Target, a heavy-metal-associated domain-containing protein from an Actinomycetes bacterium: MSDVFSVADMTCGHCKTTVENAVSSLDGVRSAEVNLEAKTVTVNHDETVDSTSIVGAIEDAGYQVA

Starting antibody Fv: VH: QVQLVQSGAEVKKPGASVKVSCKASGYTITDYNMNWVRQAPGQGLEWMGNIDHENGNTNYNEKFKNRVTMTRDTSTSTVYMELSSLRSEDTAVYYCARQEGTSFDYWGQGTLVTVSS VL: DIVMTQSPDSLAVSLGERATINCKSSQSVLGKFAKINLLTWYQQKPGQPPKLLIYWGSTRASGVPDRFSGSGSGTDFTLTISSLQAEDVAVYYCQNFELNRFTFGGGTKVEIK

A model of the two together, with the target as the first chain:
């Protein structure tokens, strides 16, 4: 499954790495890709991972999902 | 280059209020939360709260929530912290600090507030 | 509220020797969803604001020398200065982030012996 999340406060290269690592730490996430220009996180995951968990991981990293 | 420049030192009497400013430059200010941290003389760091620069939402440490107000002016890239009903134990250096994720990566120079009768 | 306890309160270390600073939390600092330690270390030199050293328990901030390292997990964390230098005289603080709130440890003063 593939979901896209808006995260407006991602502005820099280390923000990208931080968010990608936080989301990828969830069991069942296959990939997480930040687009800094679009301010989005694209997440490929299996059906055991829901959007609440992905949002929670982004917020654990200190960023806010729109 | 990122800079946080705070207003100058203040001397206040008990019961008064103080408002400290923090002007940000060198980055897109609406992308980062601003935090306030104080340090009494010879003591440790104490988090007071933060403000979302974009929408103005605040989250205060319970210790201060009835006395602290944080505001921002996006047109001047400035954040304010106001502390009311001052007591002698509020004597401290007050810092603004930019939040990068779960940490504070840039700090203002500090503002000494002295509360004495 | 989470309590962050640092030890020792102060230590004196000879130049070139290893300094070890401990931070213990009253509950786990592991992210509720992300498997990252929400633990930060700061350095504060006399008369200066704090400076970011380590985030996520062990990741060095940009420009921080390799002699600084963070380790630990869950509730017990350590900041190590592998070879103390004169410019490392400072107070060191740990910090936790949880639910958009921050809590500092009490600080550890490091001096040259």
């Amino acid at each position: 499954m593939s979901d896209v999340f808006s995260v407006a406060d991602m502005t820099c290269g280390h923000c990208k790495t931080t968010v990608e690592n936080a989301v990828s730490s969830l069991d069942g996430v296959r990939s997480a890709e930040v687009n800094l220009e679009a301010k989005t996180v694209t997440v490929n995951h299996d059906e055991t991972v829901d959007s609440t968990s992905i949002v929670g991981a982004i917020e654990d990293a200190g960023y806010q999902v729109a | 280059q990122v800079q946080l420049v705070q207003s100058g030192a203040e001397v206040k009497k008990p019961g008064a209020s103080v408002k400290v400013s923090c002007k940000a430059s060198g980055y897109t200010i609406t992308d980062y939360n601003m935090n306030w941290v104080r340090q009494a003389p010879g003591q440790g760091l104490e988090w007071m709260g933060n403000i979302d620069h974009e929408n103005g939402n605040t989250n205060y440490n319970e210790k201060f929530k009835n006395r602290v107000t944080m505001t921002r002016d996006t047109s001047t890239s400035t954040v304010y912290m106001e502390l009311s009903s001052l007591r002698s134990e509020d004597t401290a250096v007050y810092y603004c600090a930019r939040q990068e994720g779960t940490s504070f990566d840039y700090w203002g120079q500090g503002t000494l507030v002295t509360v004495s009768s | 509220d989470i309590v962050m306890t640092q030890s020792p309160d102060s230590l004196a270390v000879s130049l070139g020797e290893r300094a070890t600073i401990n931070c213990k939390s009253s509950q786990s600092v592991l992210g509720k969803f992300a498997k990252i330690n929400l633990l930060t270390w700061y350095q504060q030199k006399p008369g200066q604001p704090p400076k970011l050293l380590i985030y996520w328990g062990s990741t060095r901030a940009s420009g921080v020398p390799d002699r600084f390292s963070g380790s630990g997990s869950g509730t017990d964390f350590t900041l190590t200065i592998s070879s103390l230098q004169a410019e490392d005289v400072a107070v060191y603080y740990c910090q936790n982030f949880e639910l958009n709130r921050f809590t500092f440890g009490g600080g550890t003063k490091v001096e040259i012996k």

The site spanned two helices, one bearing T18 and A22 and the other running through S53, G56, A57, D60 and A61. Beside them lay the loops A8–C12 and G62–Q64, and K39 on a strand. Target residues are written without a prefix, while H: and L: mark the antibody's heavy and light chains, numbered sequentially. All structures and effects here came from computer prediction, and none was measured in an experiment.

In the starting model, CDR-L1 lay along the second helix, with the backbone of L:K32, L:F33 and L:A34 hydrogen-bonded to D60. CDR-H1 met T11 and K39, and CDR-H3 reached H14, A61 and Y63. Each round mutated the best design so far, the incumbent, and was judged against it.

Round 1 paired H:D31N with L:G31R and was expected to hurt badly. In CDR-H1, H:D31 had rested on T11 and formed a salt bridge with K39, which a neutral amide cannot make. In CDR-L1, L:G31 had only grazed D60. The variant had no reliable pose, so neither its contacts nor the share of each mutation could be established.

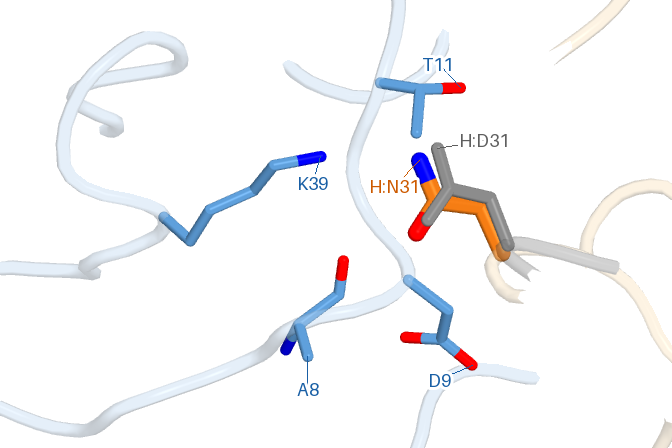
H:D31N near A8, D9, T11 and K39, overlaid on the earlier pose, with the old side chain gray, the new one orange and target residues blue. Dashes in these pictures mark polar contacts in a single prediction; only those that persist from model to model count as bonds in the text.

Round 2 brought H:N33Q and L:F33Y, which together were expected to help. The longer H:Q33 packed against Q64, which the asparagine had scarcely reached. L:Y33 kept the phenylalanine's contacts with S53, G56, A57 and D60, along with the backbone hydrogen bond. The extra reach was a plausible source of the gain, though neither mutation was tested alone. Both entered the incumbent.

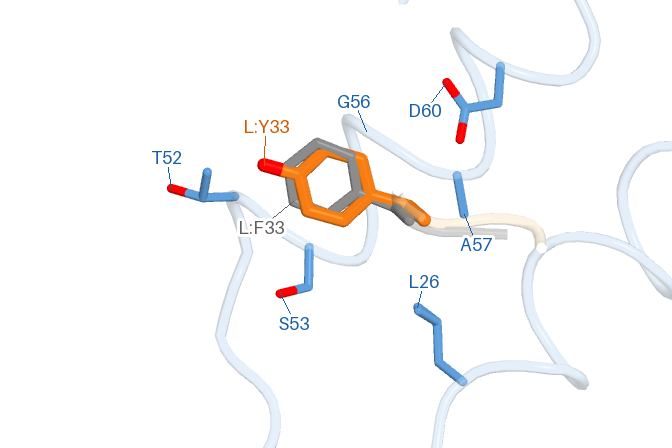
L:F33Y beside S53, G56, A57 and D60.

L:Y33T, alone in round 3, was expected to hurt. Threonine retained the backbone bond to D60 and still touched G56 and A57, but lost the packing on S53 and D60. A new contact between H:D31 and A8 did not compensate. Small residues leave a flat patch on a helix, which a ring probably covered better than a short, branched side chain. Tyrosine stayed.

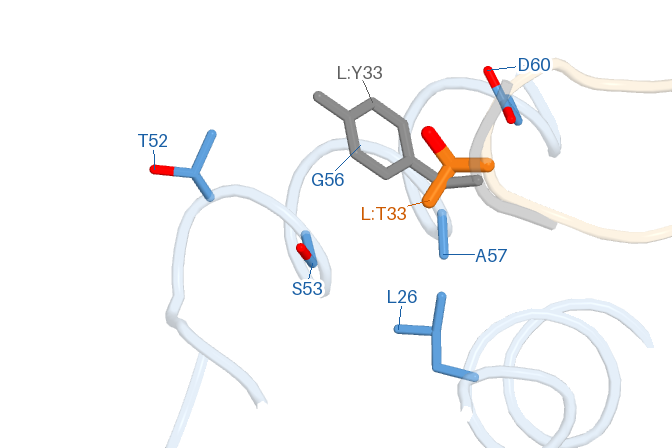
L:Y33T beside S53, G56, A57 and D60.

In round 4, H:D31Q with L:Y33R was expected to hurt severely. One mutation removed the charge facing K39, and the other replaced the ring on the helix with a flexible cation. No dependable pose emerged to show which mattered more, and both were dropped.

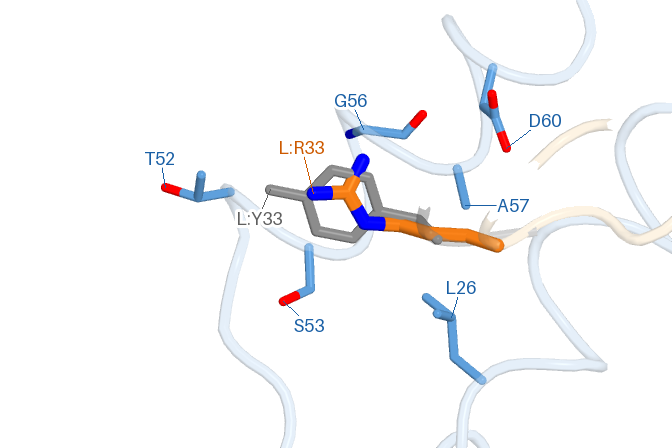
L:Y33R with S53, G56, A57 and D60.

Round 5 combined H:Q99R, H:T102P and L:F97Y, and was expected to help. In CDR-H3, H:Q99 had barely met G62, whereas arginine hydrogen-bonded to the G62 backbone and both bonded to and packed on Q64. Its long side chain and multiple donors suited this exposed polar loop. H:P102 packed on G62, where threonine had touched A61, and L:Y97 in CDR-L3 kept G62 but gave up D60.

Elsewhere, L:L38 gained D60, and L:W56 gained H14 and a bond to the A61 backbone, while H:D52 lost its bond to Q64. The three mutations were carried forward, with the credit undivided.

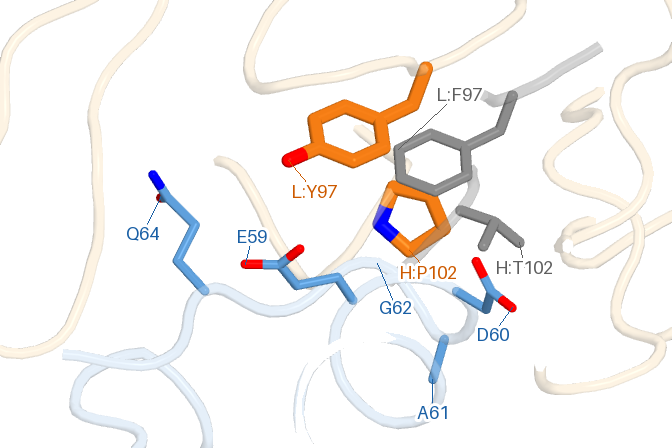
L:F97Y and H:T102P near D60, A61, G62 and Q64.

H:G101E accompanied a second try of L:Y33T in round 6, and the pair was expected to hurt greatly. H:G101 had lain in light contact with G62 and Y63, and the variant could not be placed with confidence. Since L:Y33T alone had done less damage in an earlier background, the glutamate probably added to it, perhaps by crowding CDR-H3.

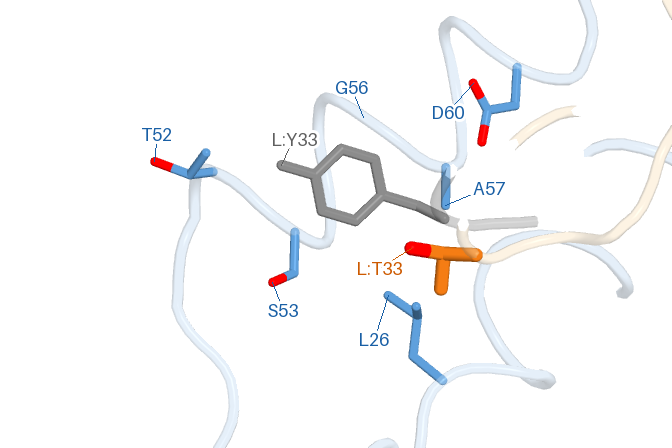
L:Y33T overlaid on the earlier pose, beside S53, G56, A57 and D60.

Round 7 introduced H:G101V and L:G31V, which were also expected to hurt greatly. Both glycines had made only glancing contacts, the first with G62 and Y63 and the second with D60, yet no reliable pose survived. Glycine permits tight approaches and backbone angles that valine resists, so either loop may have depended on it.

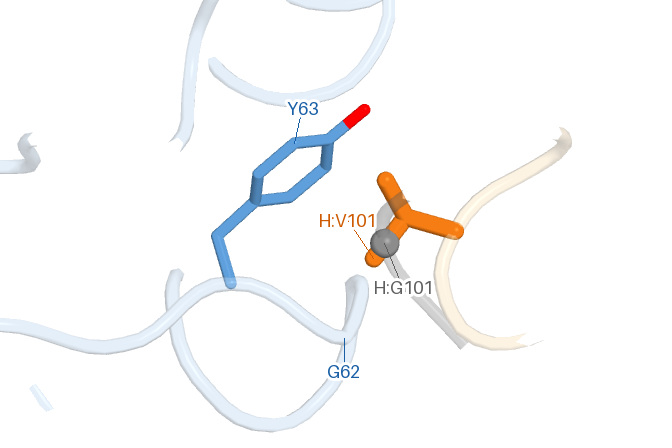
H:G101V next to G62 and Y63.

For L:G31L with L:L38R, in round 8, the expected harm was again large. L:L38 had packed on D60 and A61, and L:G31 had skirted D60. Arginine might seem a natural partner for that aspartate, but the CDR-L1 backbone already engaged it. Added bulk could have disturbed this arrangement, although the uncertain pose left that a conjecture.

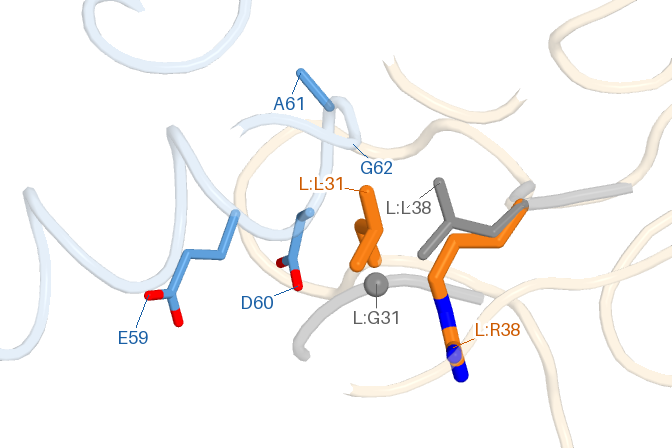
L:L38R and L:G31L overlaid on the earlier pose, near E59, D60, A61 and G62.

Round 9 tested L:A34H with L:L38S and was expected to hurt badly. L:A34 had fitted against A22 and A57 while bonding to D60 through its backbone. Histidine may have been too large there, and serine offered less nonpolar surface than leucine to D60 and A61. With no trustworthy pose to separate these possibilities, the incumbent stood.

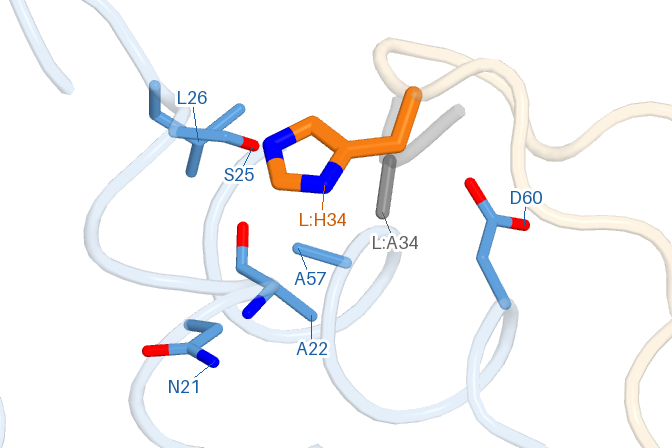
L:A34H overlaid on the earlier pose, among A22, S25, A57 and D60.

L:Y97F and L:N100R, both in CDR-L3, made up round 10 and were expected to make little difference. Either ring packed on G62, and arginine brushed Q64 as lightly as asparagine had. H:R99 lost its hydrogen bond and packing with Q64, which suggested that these contacts were not indispensable. Neither mutation was kept.

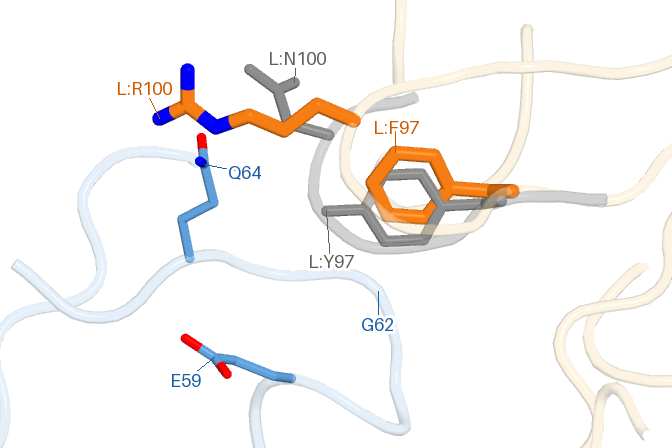
L:Y97F and L:N100R near E59, G62 and Q64.

In round 11, the single CDR-L1 mutation L:I36F was expected to help. Isoleucine had packed only on A61, but phenylalanine reached T18, A22, D60 and A61, spanning both helices. The ring apparently filled a shallow, largely nonpolar groove between them. Around it, H:E100 gained a bond to the T11 backbone, framework residue L:Y55 moved from H14 to C15, L:W56 left H14, and L:A34 left A22. L:F36 joined the incumbent.

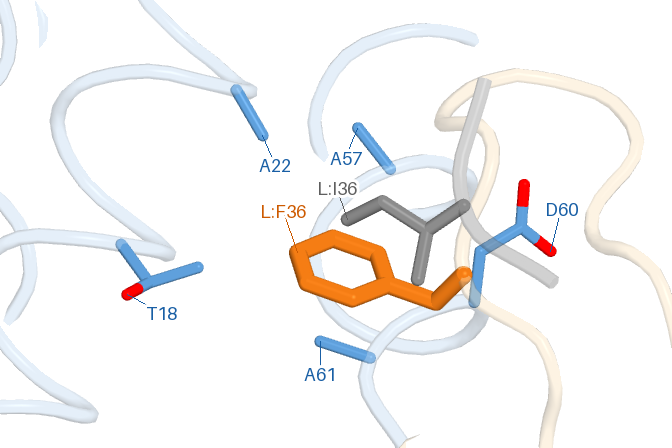
L:I36F among T18, A22, A57, D60 and A61.

Round 12 joined H:Q33D to the reversions H:P102T and L:Y97F, and was expected to hurt considerably. H:Q33 had by then only brushed Q64, and aspartate made no stable contact. H:T102 returned from G62 to A61, while L:F97 merely grazed E59 and G62. H:R99 lost Q64 and H:E100 lost the T11 backbone, despite gains for H:D31 on T11, H:H53 on D9 and L:A34 on A22. Because L:Y97F had been tolerated in round 10, suspicion fell mainly on the heavy-chain mutations. All were discarded.

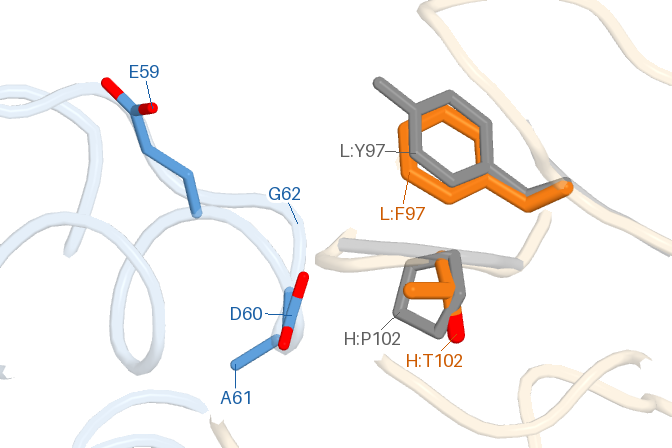
H:P102T and L:Y97F near D60, A61 and G62, with the old binder overlaid on the new pose.

H:G101S, H:P102G and L:F36D followed in round 13, with a large expected penalty. H:G101 had lain close to D9, G62 and Y63, H:P102 on G62, and L:F36 across the groove. No credible pose remained. Aspartate in place of the ring would have put a negative charge near D60, and exchanging proline for glycine could have loosened CDR-H3, but the effects were inseparable.

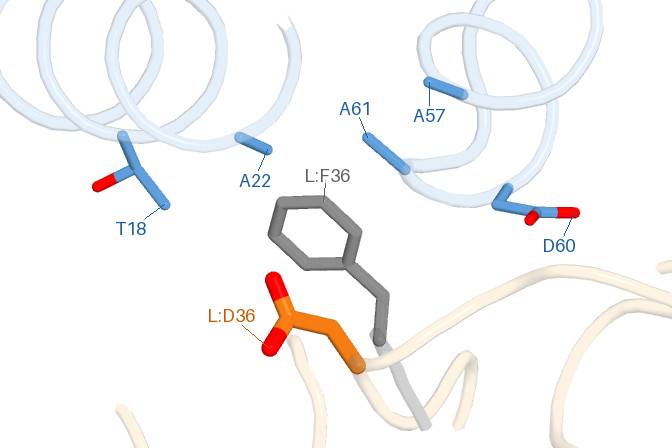
L:F36D overlaid on the earlier pose, among T18, A22, D60 and A61.

Round 14 made H:T28D and H:Y32F in CDR-H1, and these were expected to help. Neither residue at H:28 held a steady contact. H:Y32 had packed on and hydrogen-bonded to T11, whereas phenylalanine gave up the bond and lay across D9, M10 and T11. The backbones of H:Q33 and H:G101 now bonded to D9, and H:R99 packed on it, although H:E100 lost a bond to T11. Removing the hydroxyl may have let the loops settle closer, but a contribution from H:D28 could not be excluded. Both were retained.

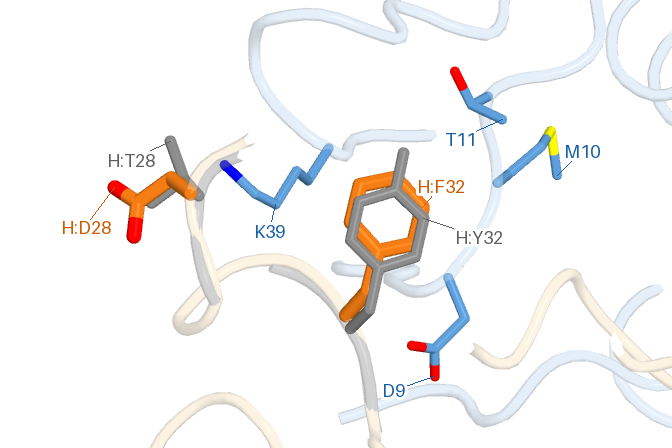
H:Y32F and H:T28D with D9, M10, T11 and K39.

In round 15, H:F32L, L:Y33R and L:Y55R were together expected to hurt markedly. Leucine kept D9 and T11 but lost M10. L:R33 kept S53, G56 and the backbone bond to D60 but lost A57, and L:R55 traded packing on C15 for a faint touch of C12. The K39 salt bridge, the H:Q33 bond to D9 and H:H53 packing on A8 also disappeared. New packing by H:E100 on T11 and C15, and by L:A34 on A22, was not enough. The arginines seemed poor substitutes for rings on these uncharged patches, and the incumbent remained.

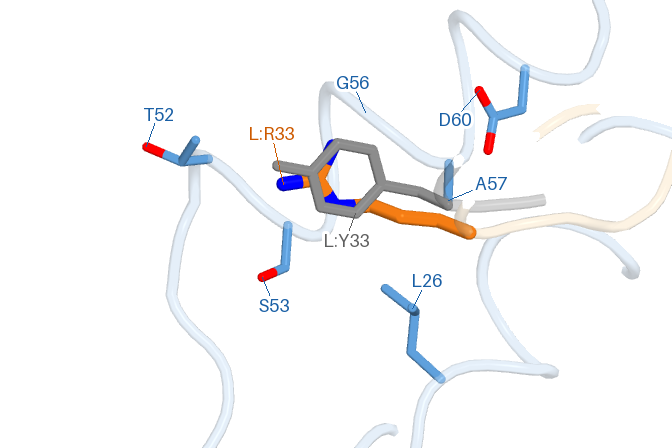
L:Y33R beside S53, G56, A57 and D60.

Round 16 paired H:D31S with H:F32M and was expected to help. Serine gave up the salt bridge and only skimmed D9 and K39. Methionine packed on D9 and T11 without M10, while H:E100 regained its bond to T11. These contacts did not readily explain the gain. They did suggest that losing the salt bridge or the M10 contact was insufficient to explain the earlier setbacks. Both mutations were kept.

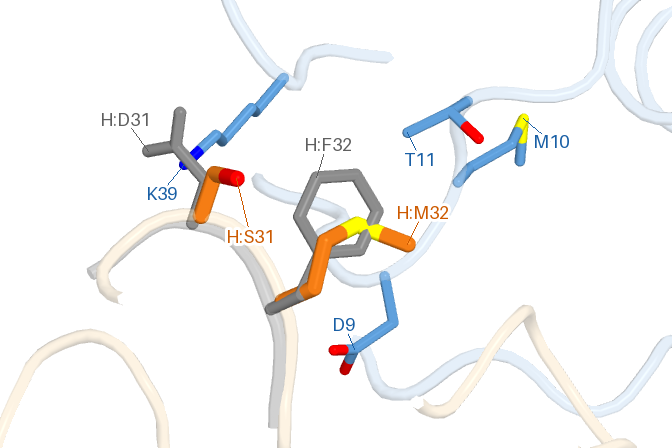
H:F32M and H:D31S with D9, M10, T11 and K39.

That variant was the best overall, with a confidently modelled interface and a far better prediction than the start. It carried H:T28D, H:D31S, H:Y32M, H:N33Q, H:Q99R, H:T102P, L:F33Y, L:I36F and L:F97Y.

Final design: VH: QVQLVQSGAEVKKPGASVKVSCKASGYDITSMQMNWVRQAPGQGLEWMGNIDHENGNTNYNEKFKNRVTMTRDTSTSTVYMELSSLRSEDTAVYYCARREGPSFDYWGQGTLVTVSS VL: DIVMTQSPDSLAVSLGERATINCKSSQSVLGKYAKFNLLTWYQQKPGQPPKLLIYWGSTRASGVPDRFSGSGSGTDFTLTISSLQAEDVAVYYCQNYELNRFTFGGGTKVEIK

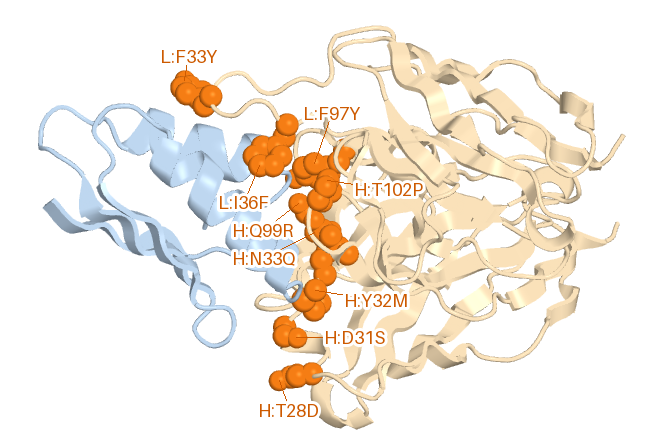
The final complex, with the target pale blue, the binder pale orange and the side chains that differ from the start as orange spheres.

On the helices, the predictions favored aromatic cover around a backbone grip on D60 from L:32–L:34. The clearest evidence, from single mutations, supported a ring at L:33 over S53, G56 and A57, and phenylalanine at L:36 between T18, A22 and A61. The best designs also kept alanine at L:34, leucine at L:38, and rings at L:55, L:56 and L:97.

On the loops, the predictions favored hydrogen bonds to the target's backbone, from H:R99 to G62, H:E100 to T11 and C12, and H:G101 to D9. Proline at H:102 and a nonpolar methionine or phenylalanine at H:32 accompanied them, and the K39 salt bridge was dispensable. The changes to avoid, though judged only in combinations, were replacing the glycines at H:101 and L:31, enlarging L:34, and putting charged or small polar residues where rings or leucine covered the helices.